User: The target is a pentatricopeptide repeat (PPR) protein from Thalictrum thalictroides, possibly just one domain of it.

Target sequence: MLGRSMKPDVVTYNSLIHGLCRFGRQKEALSLFEKMLSQNIKPNVTTCNILVDFLSKQGRMKDAFQIVEMMSHTGLKPDVVTYNSLIHGLCVLDQWNEAKKILVKIHGLCMTINGS

Starting minibinder, 67 residues: SKEIESKVLIIKIIIKVITYIIEKIKFKEYLIKKFEKTKEKFKKAKTPESLEKVIKELFEVLEEMIQ

Co-folded model of the target and the binder:
């Protein structure tokens, strides 16, 4: 055994999780995410975006929205990548009214920034 | 500008959603023509005001498609 151990950081976990998702090893990706949490390595926006995209492409929209809820509770802000993944998943499931609701929200936030 | 970039991004996302719906459902010719005409307006839109008009027209098309 090595005389020294190194704890993987968030970038390492994100790369591994993303790679597992790309190669279709979905259970391993989720197990690695759970391991990340158990080792007190805090997910960041990139972690969450990888998971939201993966879950959305699997049609697991309830789980994808739970990740977004977790972002809110941990001070992470969903970005355009987050919302685009959700919209795509909803469109694949023919849930176009739900996709429109997200589009309306994004448009409203854009108008607030520009100052009416 | 950041305002223009935000509006362009929103337009591209709405266009993607409408295109996806059109691939799955057959619609009346006037609605498809309205969508195509709005996409041509987007190509010429250079101000926040013209981009906002495109956004509103795309939402009108989307609303009619999902009724």
């Amino acid at each position: 055994m090595l005389g020294r151990s190194m704890k993987p950081d968030v970038v390492t976990y994100n790369s591994l999780i993303h790679g597992l998702c790309r190669f279709g090893r979905q259970k391993e990706a989720l197990s690695l995410f759970e391991k990340m949490l158990s080792q007190n390595i805090k997910p960041n926006v990139t972690t969450c975006n990888i998971l939201v995209d993966f879950l959305s492409k699997q049609g697991r929209m309830k789980d994808a929205f739970q990740i977004v809820e977790m972002m809110s509770h941990t001070g992470l802000k969903p970005d355009v990548v987050t919302y685009n993944s959700l919209i795509h998943g909803l469109c694949v499931l023919d849930q176009w009214n739900e996709a429109k609701k997200i589009l309306v929200k994004i448009h409203g936030l854009c108008m607030t920034i520009n100052g009416s | 500008s950041k305002e223009i970039e935000s509006k362009v991004l929103i337009i591209k996302i709405i266009i993607k959603v409408i295109t996806y719906i059109i691939e799955k459902i057959k619609f009346k010719e006037y609605l498809i023509k309205k969508f195509e005409k709005t996409k041509e307006k987007f190509k010429k839109a250079k101000t926040p005001e013209s981009l906002e008009k495109v956004i509103k027209e795309l939402f009108e098309v989307l609303e009619e498609m999902i009724q």

Where does the binder sit?

Model: Its helices 1 and 3 lie against a mostly helical target surface running from V80 to N114. Residues numbered 80 or higher are the target's, and all mutations are the binder's. Structures and binding changes alike come from a computational model, not from measurement.

User: Each step is compared with the running best, initially the starting design. Is predicted binding enhanced by E3T with E52M?

Model: No, diminished, and the complex is too uncertain to read contacts from. E3 in helix 1 originally touches target N114, while E52 in helix 3 hydrogen-bonds to H107. Methionine cannot replace that bond, a possible cause, though the mutations come together.

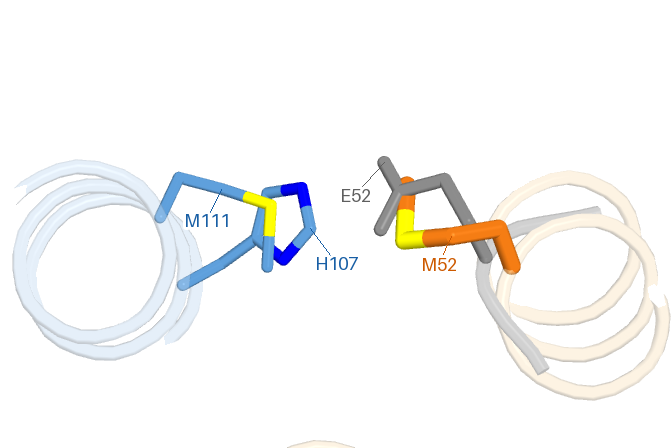
E52M near target H107 and M111, with the old side chain gray, the new one orange and target residues blue. Only one of the repeated predictions is pictured each time, with dashes for its possible hydrogen bonds; the text counts only contacts that most of the models share.

User: What does K16Q do to binding?

Model: Nothing notable; predicted binding holds steady. K16 in helix 1 has no stable partner, and glutamine only grazes target N84. A new hydrogen bond from E3 to N114 brings no evident benefit.

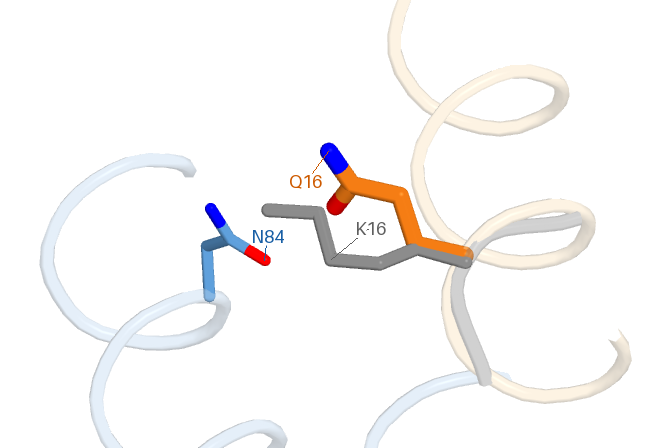
K16Q beside target N84.

User: Is binding gained or reduced with E3S and K7V?

Model: Neither; it's predicted to be unchanged. Serine loosens position 3's contact with target N114, and valine loses K7's faint one. This end of helix 1 seems to contribute little.

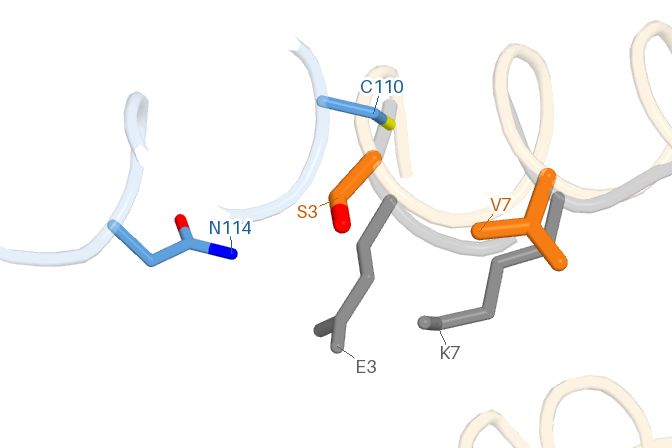
E3S and K7V near target C110 and N114.

User: In which direction does Y20S push binding?

Model: Sharply upward in the prediction, making this the running best. Y20 in helix 1 rests against target C91, whereas serine just brushes C91 and W96. Since less contact does better, the bulky ring may keep the helix from settling.

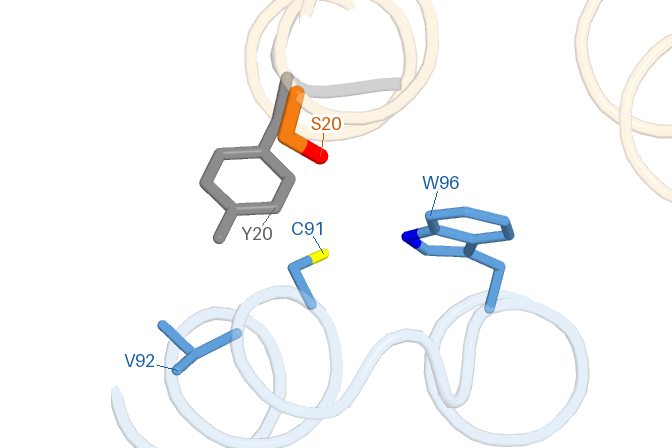
Y20S among target C91, V92 and W96.

User: Is binding enhanced by the E52N variant?

Model: No, it's predicted to diminish, so E52 stays. Glutamate hydrogen-bonds to target H107, but the shorter, neutral asparagine finds no lasting partner. Reach or charge probably matters here.

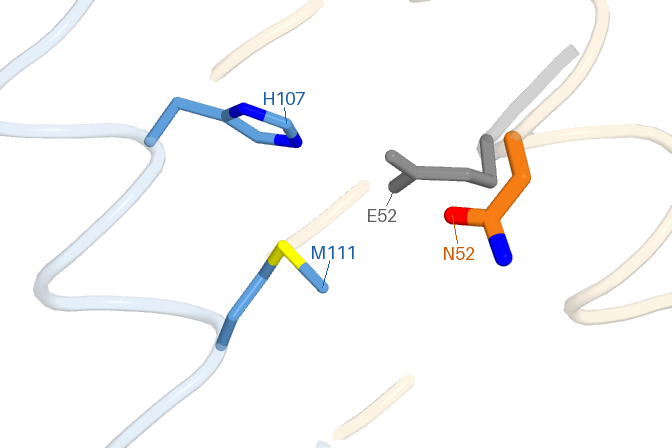
E52N near target H107 and M111.

User: What do S6Y and V17Y do to binding?

Model: They greatly weaken predicted binding, leaving no reliable placement. Before mutation, S6 meets target C110, and V17 nestles against C91 and L103. Either tyrosine could crowd this face of helix 1.

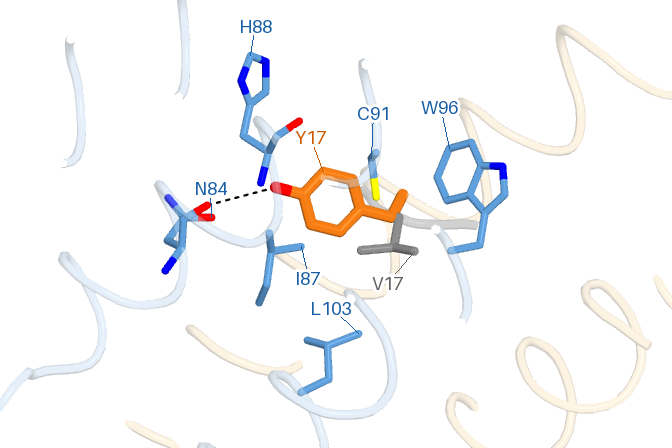
V17Y with target I87, C91, W96 and L103.

User: Is binding gained or reduced with I21A?

Model: Neither, by the prediction. Alanine still touches target W96, and binder V17 and S20 now lean on that ring too. K24 gains a hydrogen bond to C91's backbone, while I13 leaves I87. Neighbors may compensate for the smaller side chain.

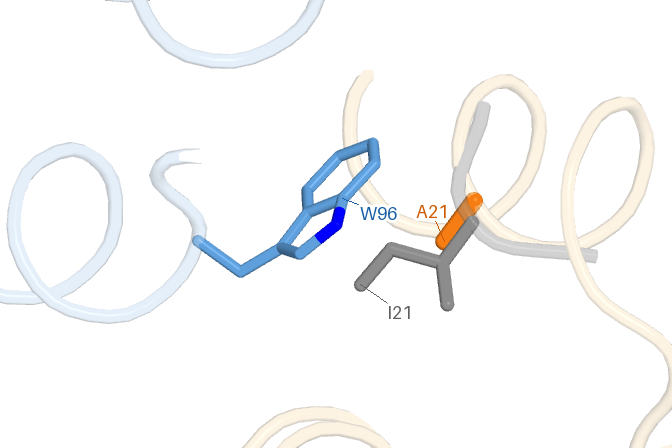
I21A beside target W96.

User: In which direction do I25K and I66L push binding?

Model: Upward, the model predicts, and both join Y20S in the running best. Loop residue 25 still lies against target W96, and residue 66 in helix 3 still meets W96, N97 and K100. Binder S20 gains packing with C91 and a hydrogen bond to W96, while E63 loses its salt bridge to K100. The fit around W96 may improve, but neither mutation can be credited alone.

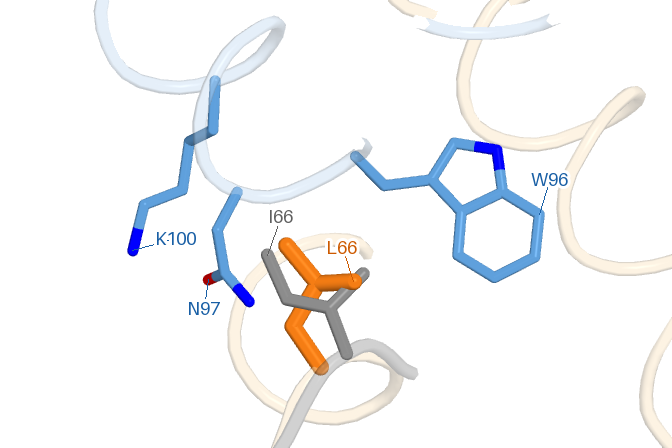
I66L with target W96, N97 and K100.

User: Is binding enhanced by S6M with K16M?

Model: No, the prediction is essentially unaltered. Both old residues barely reach the target, whereas M6 contacts V80 and C110, and M16 contacts H88. Extra contact at these margins apparently adds little.

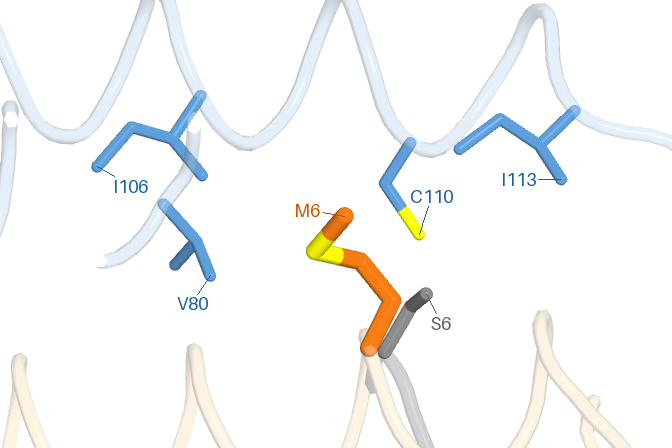
S6M near target V80, I106 and C110.

User: What do I14E and L66E do to binding?

Model: They weaken it severely in the model, which finds no dependable arrangement. I14 normally sits against target L103, and L66 against W96, N97 and K100. Burying charge at either hydrophobic contact is probably costly, even with K100 nearby.

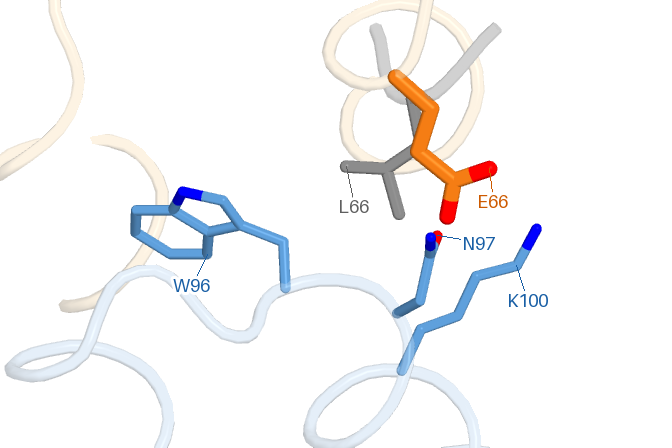
L66E near target W96, N97 and K100.

User: Is binding gained or reduced with I10L and P48V?

Model: Neither; computed binding is unchanged. Leucine keeps I10's contacts with target I106 and H107 but drops C110, so a similar hydrophobic shape seems adequate. Position 48 in helix 3 has no steady target contact either way.

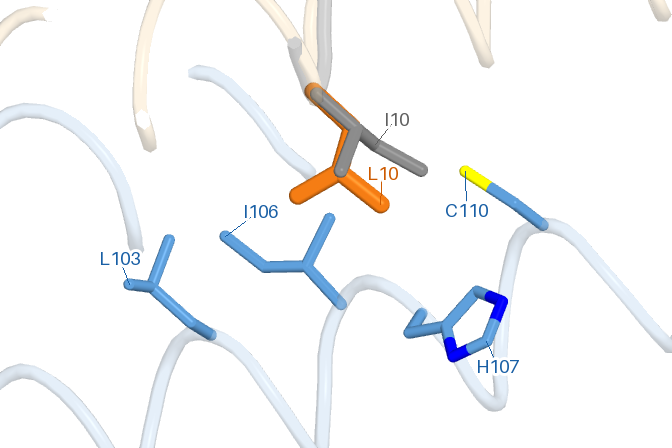
I10L with target I106, H107 and C110.

User: In which direction do E3V and I21F push binding?

Model: Nowhere; the prediction stays put. V3 retains target N114 and F21 retains W96, while nearby contacts reshuffle. Having accepted alanine and phenylalanine, position 21 looks undemanding about size.

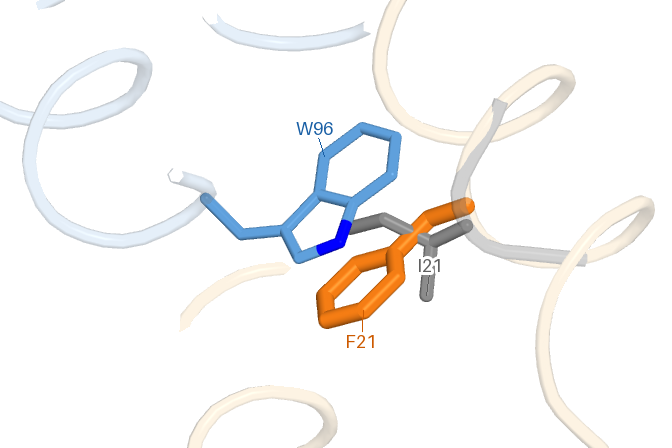
I21F beside target W96.

User: Is binding enhanced by I13M?

Model: No, essentially unaltered in the model. This helix 1 residue keeps target N84 but trades I87 and L103 for I106, while V17 picks up W96 and A99. The exchanges plausibly balance out.

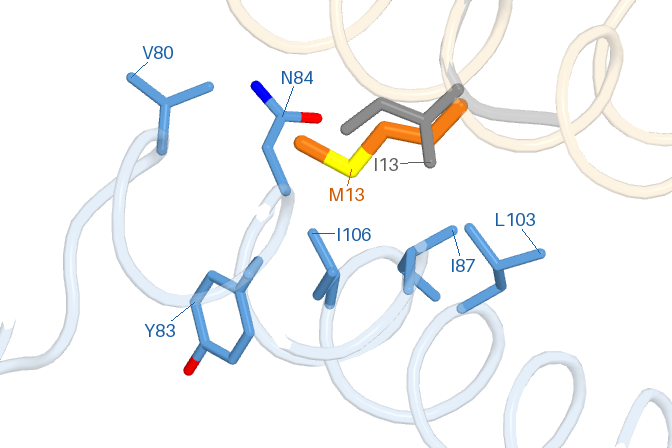
I13M among target N84, I87, L103 and I106.

User: What do S20E and L62E do to binding?

Model: They weaken predicted binding drastically, and the binder's placement becomes uncertain. The pair replaces the serine that meets target C91 and W96, and a helix 3 leucine lying along K100. Glutamate may be too large at 20 or too polar at 62.

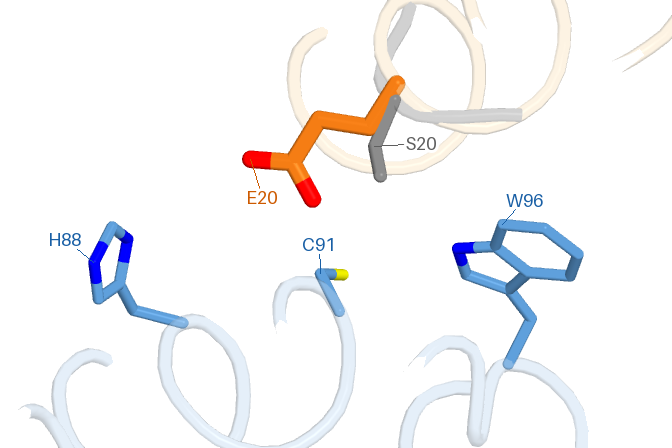
S20E laid onto the earlier design's pose, near target H88, C91 and W96.

User: Is binding gained or reduced with S50E?

Model: Neither; no real change is predicted. Position 50 in helix 3 makes no steady target contact before or after, which probably explains why charge is harmless here.

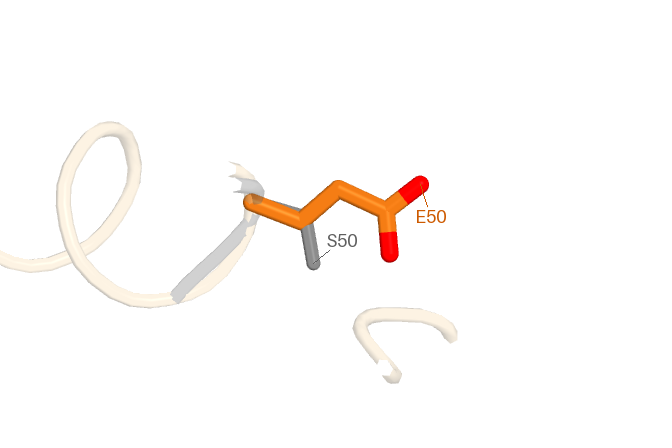
S50E, with no target residue close enough to draw.

User: In which direction do L9Y and F59Y push binding?

Model: Downward, according to the model. Y9 keeps L9's contact with target V80 and adds a hydrogen bond to its backbone. Y59 in helix 3 swaps F59's packing on L103, V104 and H107 for a hydrogen bond to H107, which binder E52 and I55 no longer engage. The new bonds may not repay those losses, though neither mutation is isolated.

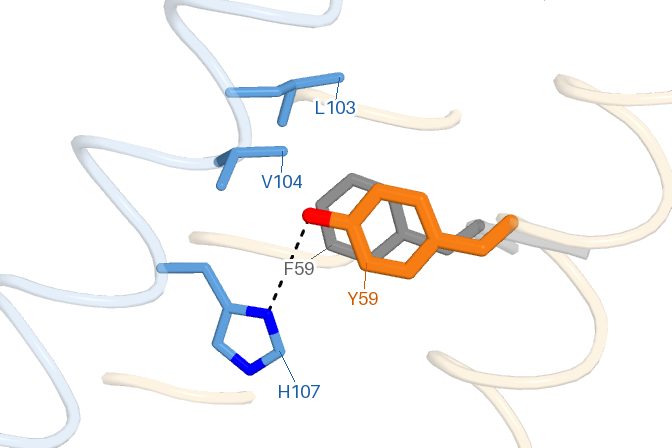
F59Y with target L103, V104 and H107.

User: Is binding enhanced by E3Q?

Model: No, it's predicted to be essentially unaltered. Glutamine touches target N114 as glutamate does, so the negative charge seems dispensable.

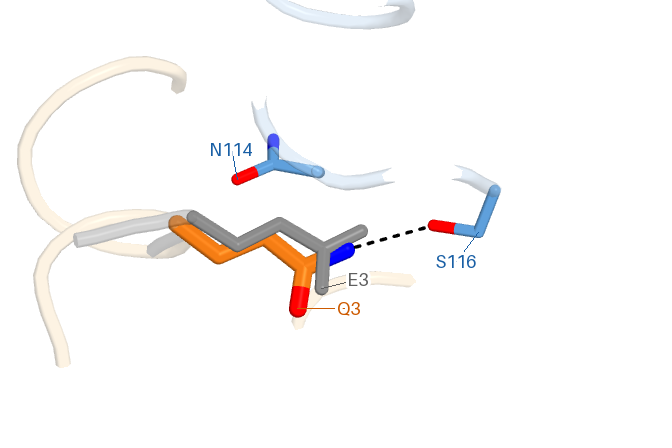
E3Q near target N114 and S116.

User: What do E3N and K25R do to binding?

Model: Nothing notable in the prediction. The shorter N3 only skims target N114, and R25 preserves the contact with W96. Both lysine and arginine offer a long, positively tipped chain that can lie along a ring.

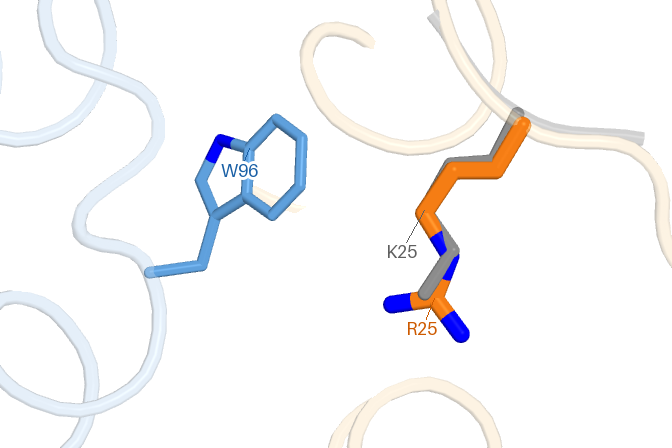
K25R beside target W96.

User: Is binding gained or reduced with V17F and F59N?

Model: Greatly reduced, as computed. F17 adds target W96, A99 and K100 to valine's contacts, but binder S20 loses C91 and its hydrogen bond to W96, and I13 loses L103. N59 gives up F59's packing and scarcely reaches L103. Crowding at 17, a hollow at 59, or both could be responsible.

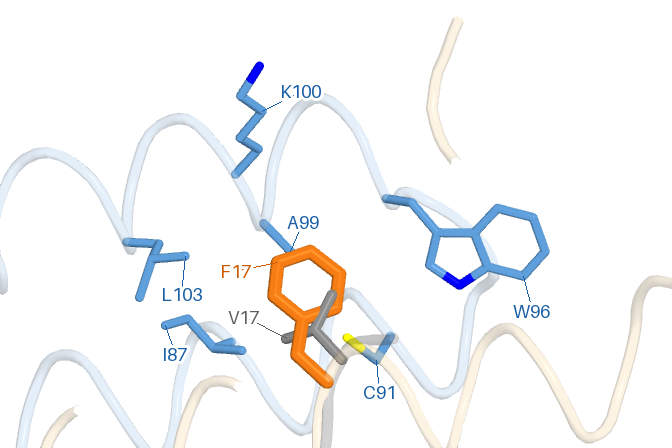
V17F among target C91, W96, A99, K100 and L103.

User: Which design comes out best overall?

Model: The one carrying Y20S, I25K and I66L. It is predicted to bind far better than the start, with a confidently modelled interface.

Final sequence: SKEIESKVLIIKIIIKVITSIIEKKKFKEYLIKKFEKTKEKFKKAKTPESLEKVIKELFEVLEEMLQ

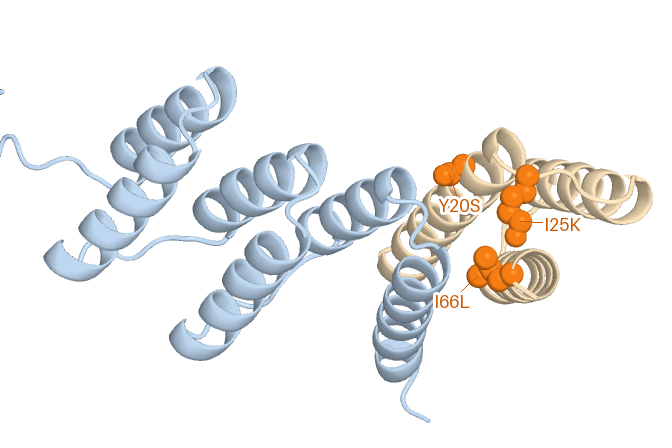
The final complex, with the target pale blue, the binder pale orange and side chains that differ from the start as orange spheres.

User: What does this target want from a binder?

Model: The predictions favor a hydrophobic core, with binder I10, I13, I14, V17 and F59 covering the target surface around L103 and H107, and L62 and L66 along K100. They favor small serine at 20 beside C91 and W96, and glutamate at 52 to hydrogen-bond with H107. K25 and L66 help as a pair around W96, near K24's salt bridge to target D94. Positions 3, 16, 21 and 50 look tolerant.

The clearest things to avoid are tyrosine at 20 and asparagine at 52. Aromatic rings at 17, replacements for F59, and glutamate at 14, 20, 62 or 66 also look unfavorable, though that evidence comes only from paired mutations.